# Antibody side chains at the helix and strands of a Ylxp-like protein

The target was a Ylxp-like protein from Clostridium, or possibly one domain of it. The binding site spanned an asparagine-rich helical face and neighboring strands bearing acidic and hydrophobic residues.

Target sequence: MIIGTAEIVIRISWANSLKEKRMVSRSILAKIKNKFNISVAEIENMDEHKKLTIGLCCVSNSTNKSNEIINEVINFIYDNTEGEVIDVFTEIL

The binder was an antibody Fv, with a heavy chain (HC) and a light chain (LC).

Starting design: VH: DVKLQESGGGLVQPGGSLKLSCAASGFTFSDYGMSWVRQTPEKRLEWVAYINRAGDTTYYPDTVKGRFTISRDNAKNTLYLQMNSLKEDTAMYYCARGSSPKYRSGAMEVWGAGTTVTVSS VL: DIQMTQSPSSLSASLGGKVTITCKASQDIFNYLAWYQHKPGKGPRLLIHYTRVLRPGIPSRFSGSGSGRDYSFSISNLEPEDIATYYCLQYYDPYTFGGGTKLEIK

The predicted pose of the binder on its target:
């Protein structure tokens, strides 16, 4: 069993409240869940209104497939987020 | 404040041996995977060894496998490269640290200034 | 082994201008691509990892893009301190540097 993981950090420089951040967070998480069969959630910086940290994971039978899935989701985030992606970390377990 | 400093370079005859050291400071050394990378006289960069944070997993390219041994002493914050059977190995040797303590693999972010190894007859 | 073909090997540009450097991998590297700046007497400096993610403290005039096998790096608003040799690195399996690009400013 191969587990692909990623952590994506997004800066939302225009957000002035946690309510505004949660709207952005819920929007991107819903879009990811609708398109991909993966586990995804906000995982850190819950009290930071300008910083959104998304964690995700997938299960596959190969390292190449896990990297393909992760890369597709990260590219989707780049294309669909209302913020700026400022860091990306991945790991295959 | 984060610093890597290589030492142990010098002139060596073909077939000889040399051991390089890399002293680490300003970060928790035992949290990071480490690498050695060399720059050849032709200005090519070549990765030559990797060791994980625990020191129990190592990787080498075919060009040095069997001749080079990477090791670490986490109590001394020191990385080593034992080089045996030296041949076309003249280069500037750098030690390098990964970009995140949370993730074990990735691009090399912190580098030393290097130490020169010259193999000549 | 994954091979990295970096182009051009050297280039010259004017202050305030823009340059683009490319790297092509022999196979898909899934955006596991970094860009380094290297100046004489110093170790390489990581500018960008994961194709387009700037490291802390790196000016936004540096940028990266690409996917699959084809990757690009650009410097806009060139400054004198940008004189250096630039390298790409694939770190998908295990590590391969491109051949380097020597940048001069005239």
């Amino acid at each position: 069993m191969i587990i692909g993981t990623a952590e994506i950090v997004i800066r939302i420089s225009w957000a002035n409240s946690l309510k505004e951040k949660r709207m952005v967070s819920r929007s991107i998480l819903a879009k990811i869940k609708n398109k991909f069969n993966i586990s995804v959630a906000e995982i850190e910086n819950m009290d930071e209104h300008k910083k959104l940290t998304i964690g995700l994971c997938c299960v596959s039978n190969s390292t190449n497939k896990s990297n393909e899935i992760i890369n597709e989701v990260i590219n989707f985030i780049y294309d669909n987020t209302e913020g700026e992606v400022i860091d990306v970390f991945t790991e295959i377990l | 404040d984060v610093k890597l400093q290589e030492s142990g370079g010098g002139l060596v005859q073909p077939g000889g041996s040399l051991k390089l050291s890399c002293a680490a400071s300003g970060f928790t050394f035992s949290d990071y995977g480490m690498s050695w990378v060399r720059q050849t006289p032709e200005k090519r960069l070549e990765w030559v060894a990797y060791i994980n944070r625990a020191g129990d997993t190592t990787y080498y390219p075919d060009t040095v496998k069997g001749r080079f041994t990477i090791s670490r002493d986490n109590a001394k914050n020191t990385l080593y490269l034992q080089m045996n059977s030296l041949k076309e190995d003249t280069a500037m040797y750098y030690c390098a640290r990964g970009s995140s303590p949370k993730y074990r693999s990735g691009a090399m972010e912190v580098w030393g200034a290097g130490t020169t190894v010259t193999v000549s007859s | 082994d994954i091979q990295m073909t970096q182009s051009p090997s050297s280039l010259s540009a004017s202050l305030g201008g823009k340059v683009t450097i490319t790297c092509k991998a022999s196979q898909d590297i899934f955006n596991y691509l970094a860009w380094y700046q290297h100046k004489p007497g110093k170790g390489p400096r990581l500018l960008i990892h994961y194709t387009r993610v700037l490291r802390p403290g790196i000016p936004s005039r540096f940028s990266g893009s690409g996917s699959g096998r084809d990757y690009s790096f650009s410097i806009s608003n060139l400054e004198p301190e940008d004189i250096a040799t630039y390298y790409c690195l694939q770190y998908y399996d295990p590590y391969t540097f491109g051949g380097g690009t020597k940048l001069e400013i005239k």

Numbering is sequential along each chain, and residues without an HC or LC label belong to the target. All structures and binding effects here are model predictions, and experiments might show something different. Each variant was built on and compared with the template, meaning the best design up to that point.

## The LC loops and the helical face

LC Y92D was predicted to bind far more weakly and was dropped. In CDR-L3, the tyrosine had hydrogen-bonded to N64 and rested against N67. The variant could not be docked reliably, so its contacts were unknown, but a negative charge may have been unwelcome near a helix carrying E68.

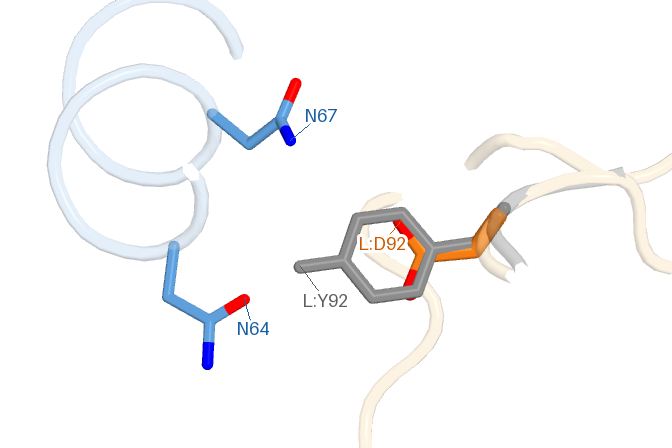
LC Y92D is laid onto the template's pose beside N64 and N67, with the old side chain gray, the new one orange and target residues blue. Here and below, any dashes link polar atoms that lie close in one sampled model; the text goes by what most predictions agree on, which may be fewer bonds.

With LC Y32W, predicted affinity fell, and the template stood. This CDR-L1 tyrosine had bridged helix and strand, hydrogen-bonding to and lying against both N67 and T90. No dependable pose emerged for tryptophan, whose larger, rigid ring may have fitted that polar junction poorly.

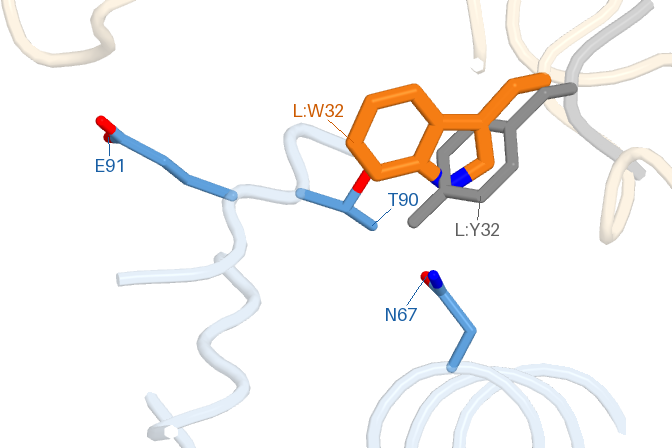
LC Y32W is shown with N67, T90 and E91.

LC L54P, in CDR-L2, left predicted binding about the same and was not kept. Leucine and proline each only grazed I86, so there was little contact to gain or lose.

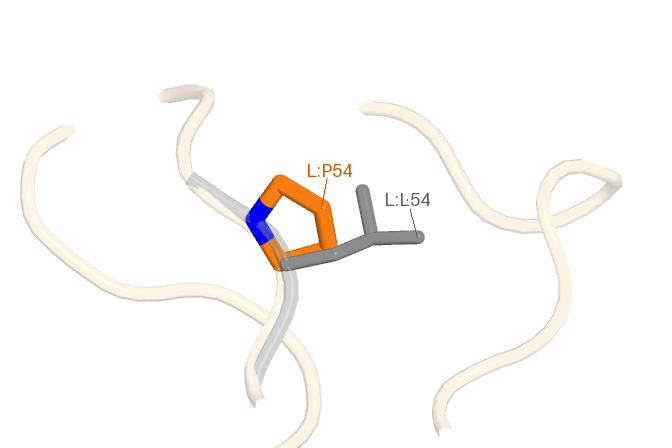
LC L54P is shown with no target residue close enough to draw.

HC R104E/LC N31Q was predicted to bind more tightly and became the template. In CDR-H3, HC R104 had only brushed E91, and the glutamate made no lasting contact. In CDR-L1, LC Q31 retained the asparagine's hydrogen bond to N75, using the same amide on a longer arm. These contacts did not explain the gain, and this variant alone could not assign it to either substitution.

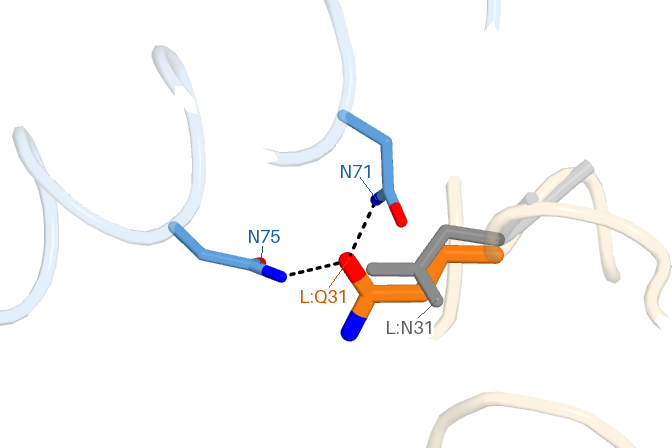
LC N31Q is shown with N71 and N75.

## CDR-H3 and the strands

HC Y103F made no appreciable difference to predicted affinity and was set aside. Removing the hydroxyl cost a hydrogen bond to E7, but the ring still lay against E7, F89 and E91 and now reached T90. LC H49 also settled against F89. The added packing may have offset the lost bond.

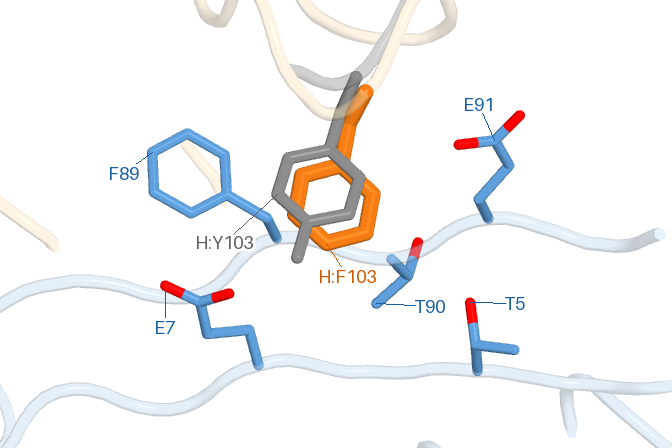
HC Y103F is shown with T5, E7, F89, T90 and E91.

HC A107F was computed to be neutral, leaving the template unchanged. Neither side chain engaged the target consistently. LC H49 gained a hydrogen bond to the V88 backbone, with no evident net benefit.

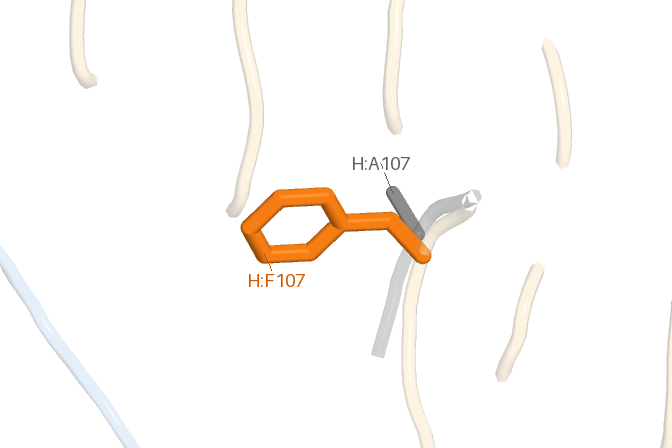
HC A107F is shown without target residues, none being near enough.

## Where the helix meets the edge of the strands

LC H49N/Y50W/Y92S was predicted to be tolerated, with no clear gain, and was not adopted. Framework residue LC H49 had hydrogen-bonded to D87, which the asparagine hardly reached. In CDR-L2, LC W50 gave up the tyrosine's bond to N71 but kept its packing on I74 and V88 and added T90. LC S92 lost the bond to N64, while LC Q31 came to rest on N71.

Extra packing may have compensated for the missing bonds. The tolerance of serine also suggested that LC Y92D had suffered from more than the loss of a ring.

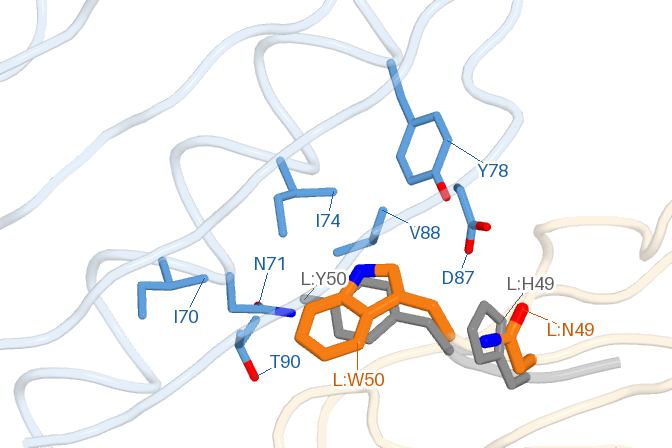
LC Y50W and H49N are shown with I70, N71, I74, Y78, D87, V88 and T90.

Predicted affinity rose sharply with LC Y32R, which was carried forward. Arginine preserved the tyrosine's hydrogen bonds to N67 and T90 and added one to N71, though it no longer lay against N67. Across the interface, the backbones of HC E104 and HC S105 formed hydrogen bonds to E91. A flexible polar side chain probably suited this junction better than an aromatic ring, and may have let CDR-H3 seat more closely.

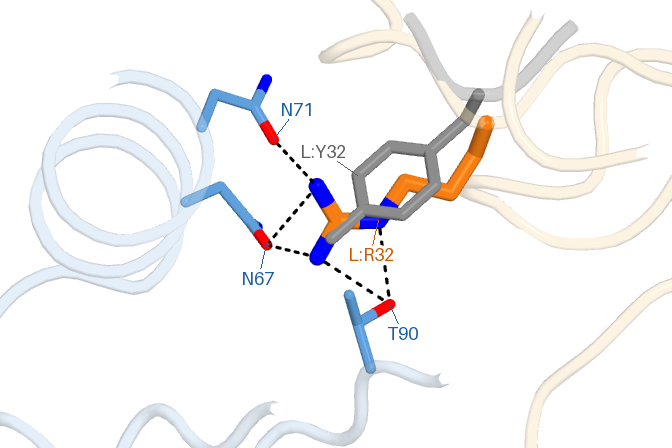
LC Y32R is shown with N67, N71 and T90.

## The hydrophobic patches and their charged borders

HC S100L/LC R32T/LC R52V was expected to hurt binding severely and was discarded. In the template, HC S100 had sat against F89, LC R52 against Y78, and LC R32 had bonded to N67, N71 and T90. The variant had no trustworthy pose. Threonine may have been too short to span the junction, leucine may have crowded F89, or valine may have fallen short of Y78; these effects could not be separated.

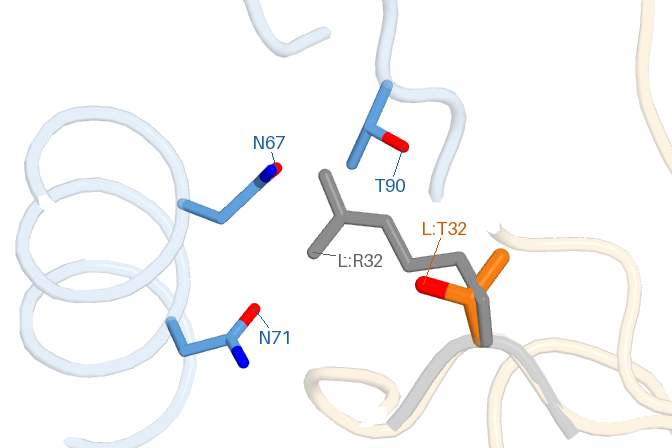
LC R32T is laid onto the template's pose beside N67, N71 and T90.

For HC K102I/HC S105A/LC Y50E, predicted affinity dropped steeply, so the template remained. HC K102 had formed salt bridges with E7 and E44, HC S105 had bonded to E91 through its backbone, and LC Y50 had bonded to N71 while covering I74 and V88. The new arrangement could not be modelled with confidence. Isoleucine could not pair with the acids, and glutamate would have brought a charge to a hydrophobic patch. Either was a plausible cause, whereas alanine could in principle still make a backbone bond.

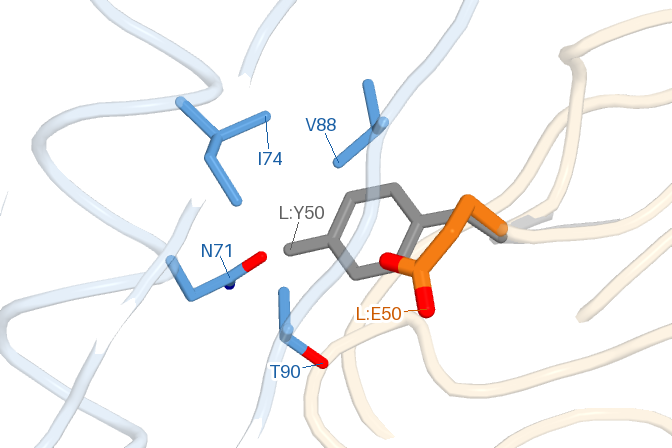
LC Y50E is shown with N71, I74, V88 and T90.

HC K102R/HC Y103F/LC Y92V was computed to be favorable and became the template. HC R102 maintained the salt bridges with E7 and E44. HC F103 lost the hydrogen bond to E7 but spread onto T5, A6 and T90, in addition to E7, F89 and E91. LC V92 surrendered the tyrosine's bonds to N64 and N67 and only skimmed N67.

Around N71, LC F30 and LC Q31 gained packing, and LC Q31 gained a hydrogen bond as LC R32 lost its own. The HC S105 bond to E91 also disappeared. Since HC Y103F alone had been neutral on an earlier template, the credit belonged to the combination.

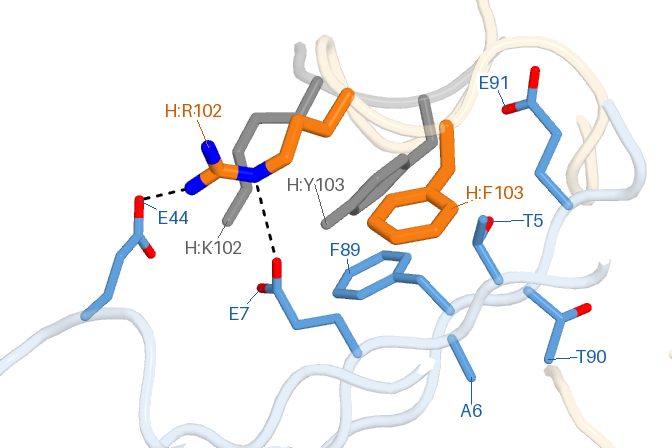
HC Y103F and K102R are shown with T5, A6, E7, E44, F89, T90 and E91.

LC R55T was predicted to bind more weakly and was not retained. The CDR-L2 arginine had formed a salt bridge with D87, whereas the short, neutral threonine made no persistent contact. LC H49 also slipped off F89, suggesting that the charge pair helped position neighboring residues.

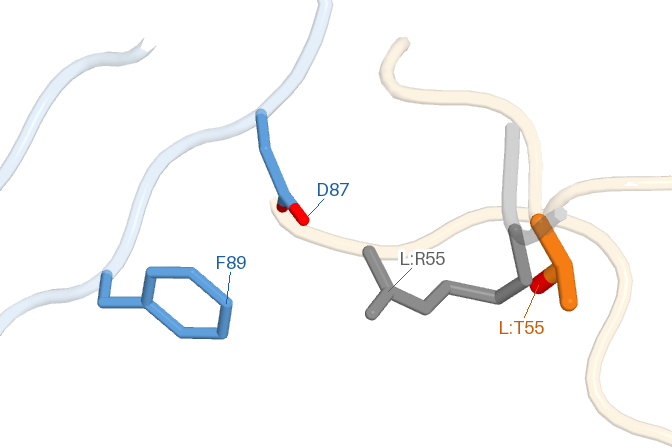
LC R55T is shown with D87 and F89.

HC F103Y/LC H49M was predicted to be highly damaging, and the template was kept. Tyrosine recovered the bond to E7 but withdrew from T5, A6 and T90. Methionine still touched F89 but lost the histidine's hydrogen bonds to D87 and the V88 backbone.

Tyrosine and phenylalanine had earlier been interchangeable, which cast suspicion on methionine, though it was not tested alone. Asparagine at LC 49 had been tolerated in combination without bonding to D87, so the trouble may have been a nonpolar group beside these polar atoms.

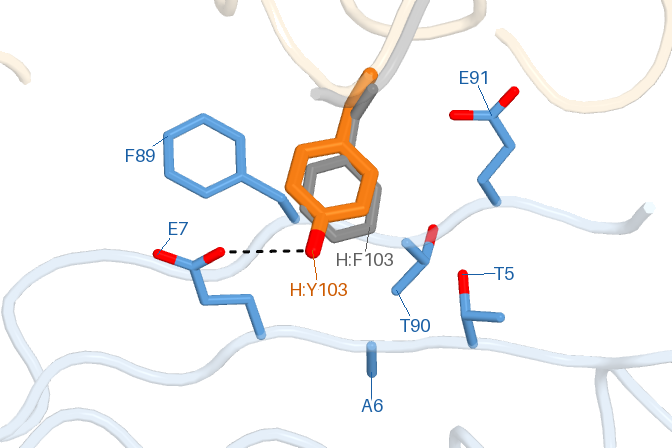
HC F103Y is shown with T5, A6, E7, F89, T90 and E91.

## The asparagines of the helix

Reverting LC 31 with Q31N lowered predicted affinity, so glutamine stayed. The shorter amide still rested on N71 but lost the hydrogen bonds to N71 and N75, and LC R32 lost its bond to the N67 backbone. Asparagine had reached N75 in the starting design, so glutamine's extra length probably mattered in the pose that had since developed.

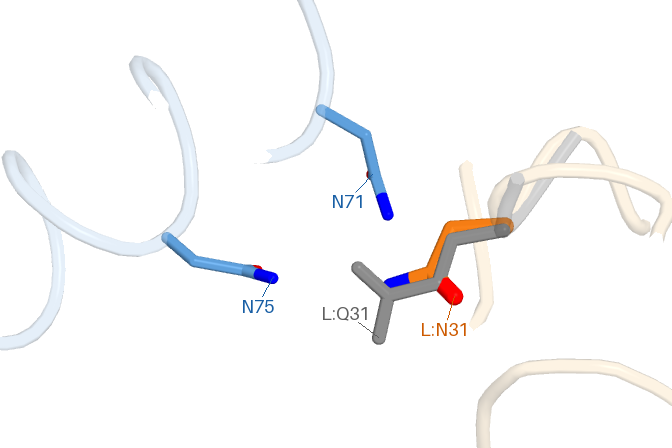
LC Q31N is shown with N71 and N75.

LC R32Q was predicted to be advantageous and became the template. Glutamine kept a hydrogen bond to N67 but gave up the arginine's bonds to T90 and the N67 backbone, along with its packing on both residues. HC S105 regained its backbone bond to E91 and also packed against it, while HC F103 left T5. The local contacts did not account for the gain; the smaller side chain may have allowed a better fit around E91.

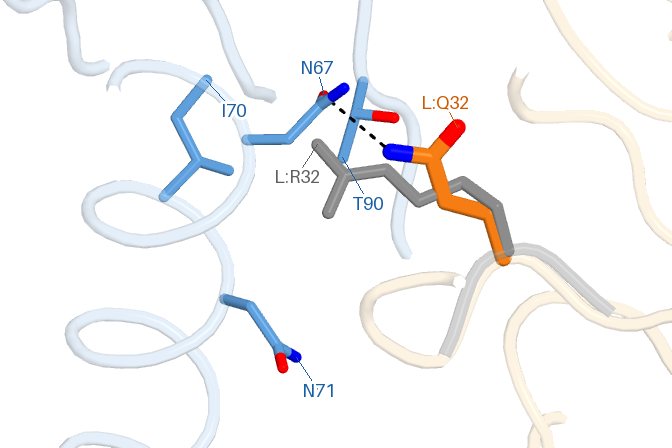
LC R32Q is shown with N67, I70, N71 and T90.

LC F30N/Q32S/Y50H was computed to be strongly unfavorable and was dropped. In CDR-L1, LC F30 had covered N64, N67, E68 and N71, whereas asparagine retained only the packing on N67 and the backbone bond to N71. LC S32 lost the N67 bond and scarcely met T90. LC H50 kept the tyrosine's contacts except with T90.

LC Q31 also disengaged from N71, and HC S105 lost its bond to E91. Shrinking these side chains together probably loosened the fit on the helix, but no single substitution could be blamed.

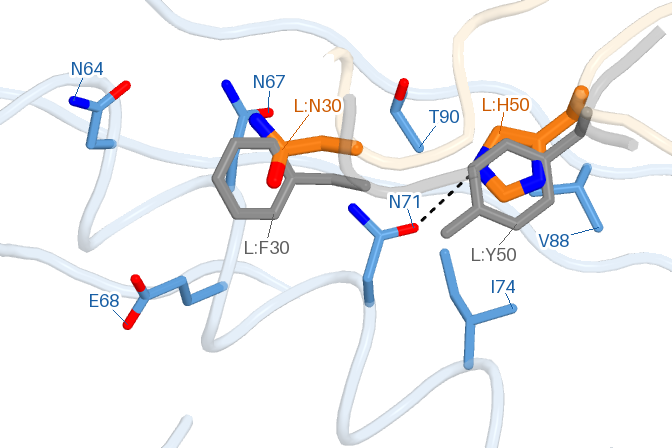
LC Y50H and F30N are shown with N64, N67, E68, N71, I74, V88 and T90.

## The whole interface

The best design carried HC K102R/Y103F/R104E and LC N31Q/Y32Q/Y92V. It had a confidently modelled interface and was predicted to bind far more tightly than the starting design.

Final design: VH: DVKLQESGGGLVQPGGSLKLSCAASGFTFSDYGMSWVRQTPEKRLEWVAYINRAGDTTYYPDTVKGRFTISRDNAKNTLYLQMNSLKEDTAMYYCARGSSPRFESGAMEVWGAGTTVTVSS VL: DIQMTQSPSSLSASLGGKVTITCKASQDIFQQLAWYQHKPGKGPRLLIHYTRVLRPGIPSRFSGSGSGRDYSFSISNLEPEDIATYYCLQYVDPYTFGGGTKLEIK

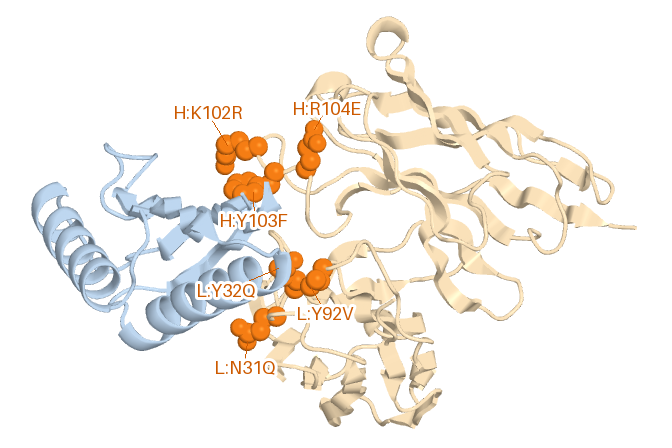
The final complex is shown with the target pale blue, the binder pale orange and side chains that differ from the start as orange spheres.

On the helix, the predictions favored long, flexible polar side chains: glutamine at LC 31 for N71 and N75, and glutamine or, less strongly, arginine at LC 32 for N67. They also favored positive charges facing the acids, at LC 55 for D87 and, on less direct evidence, HC 102 for E7 and E44.

The preferred designs kept aromatic rings at LC 30 along the helix, LC 50 over I74 and V88, and HC 103 over F89 and its neighbors. They also kept a polar residue at LC 49 beside D87, and CDR-H3 backbone bonds supported the final contact with E91.

The predictions argued against aspartate at LC 92, tryptophan at LC 32, and shortening LC 31 or replacing the LC 55 arginine with threonine. Evidence from combined substitutions also counselled against short side chains at LC 30 or 32, methionine at LC 49, glutamate at LC 50 and loss of the charge at HC 102.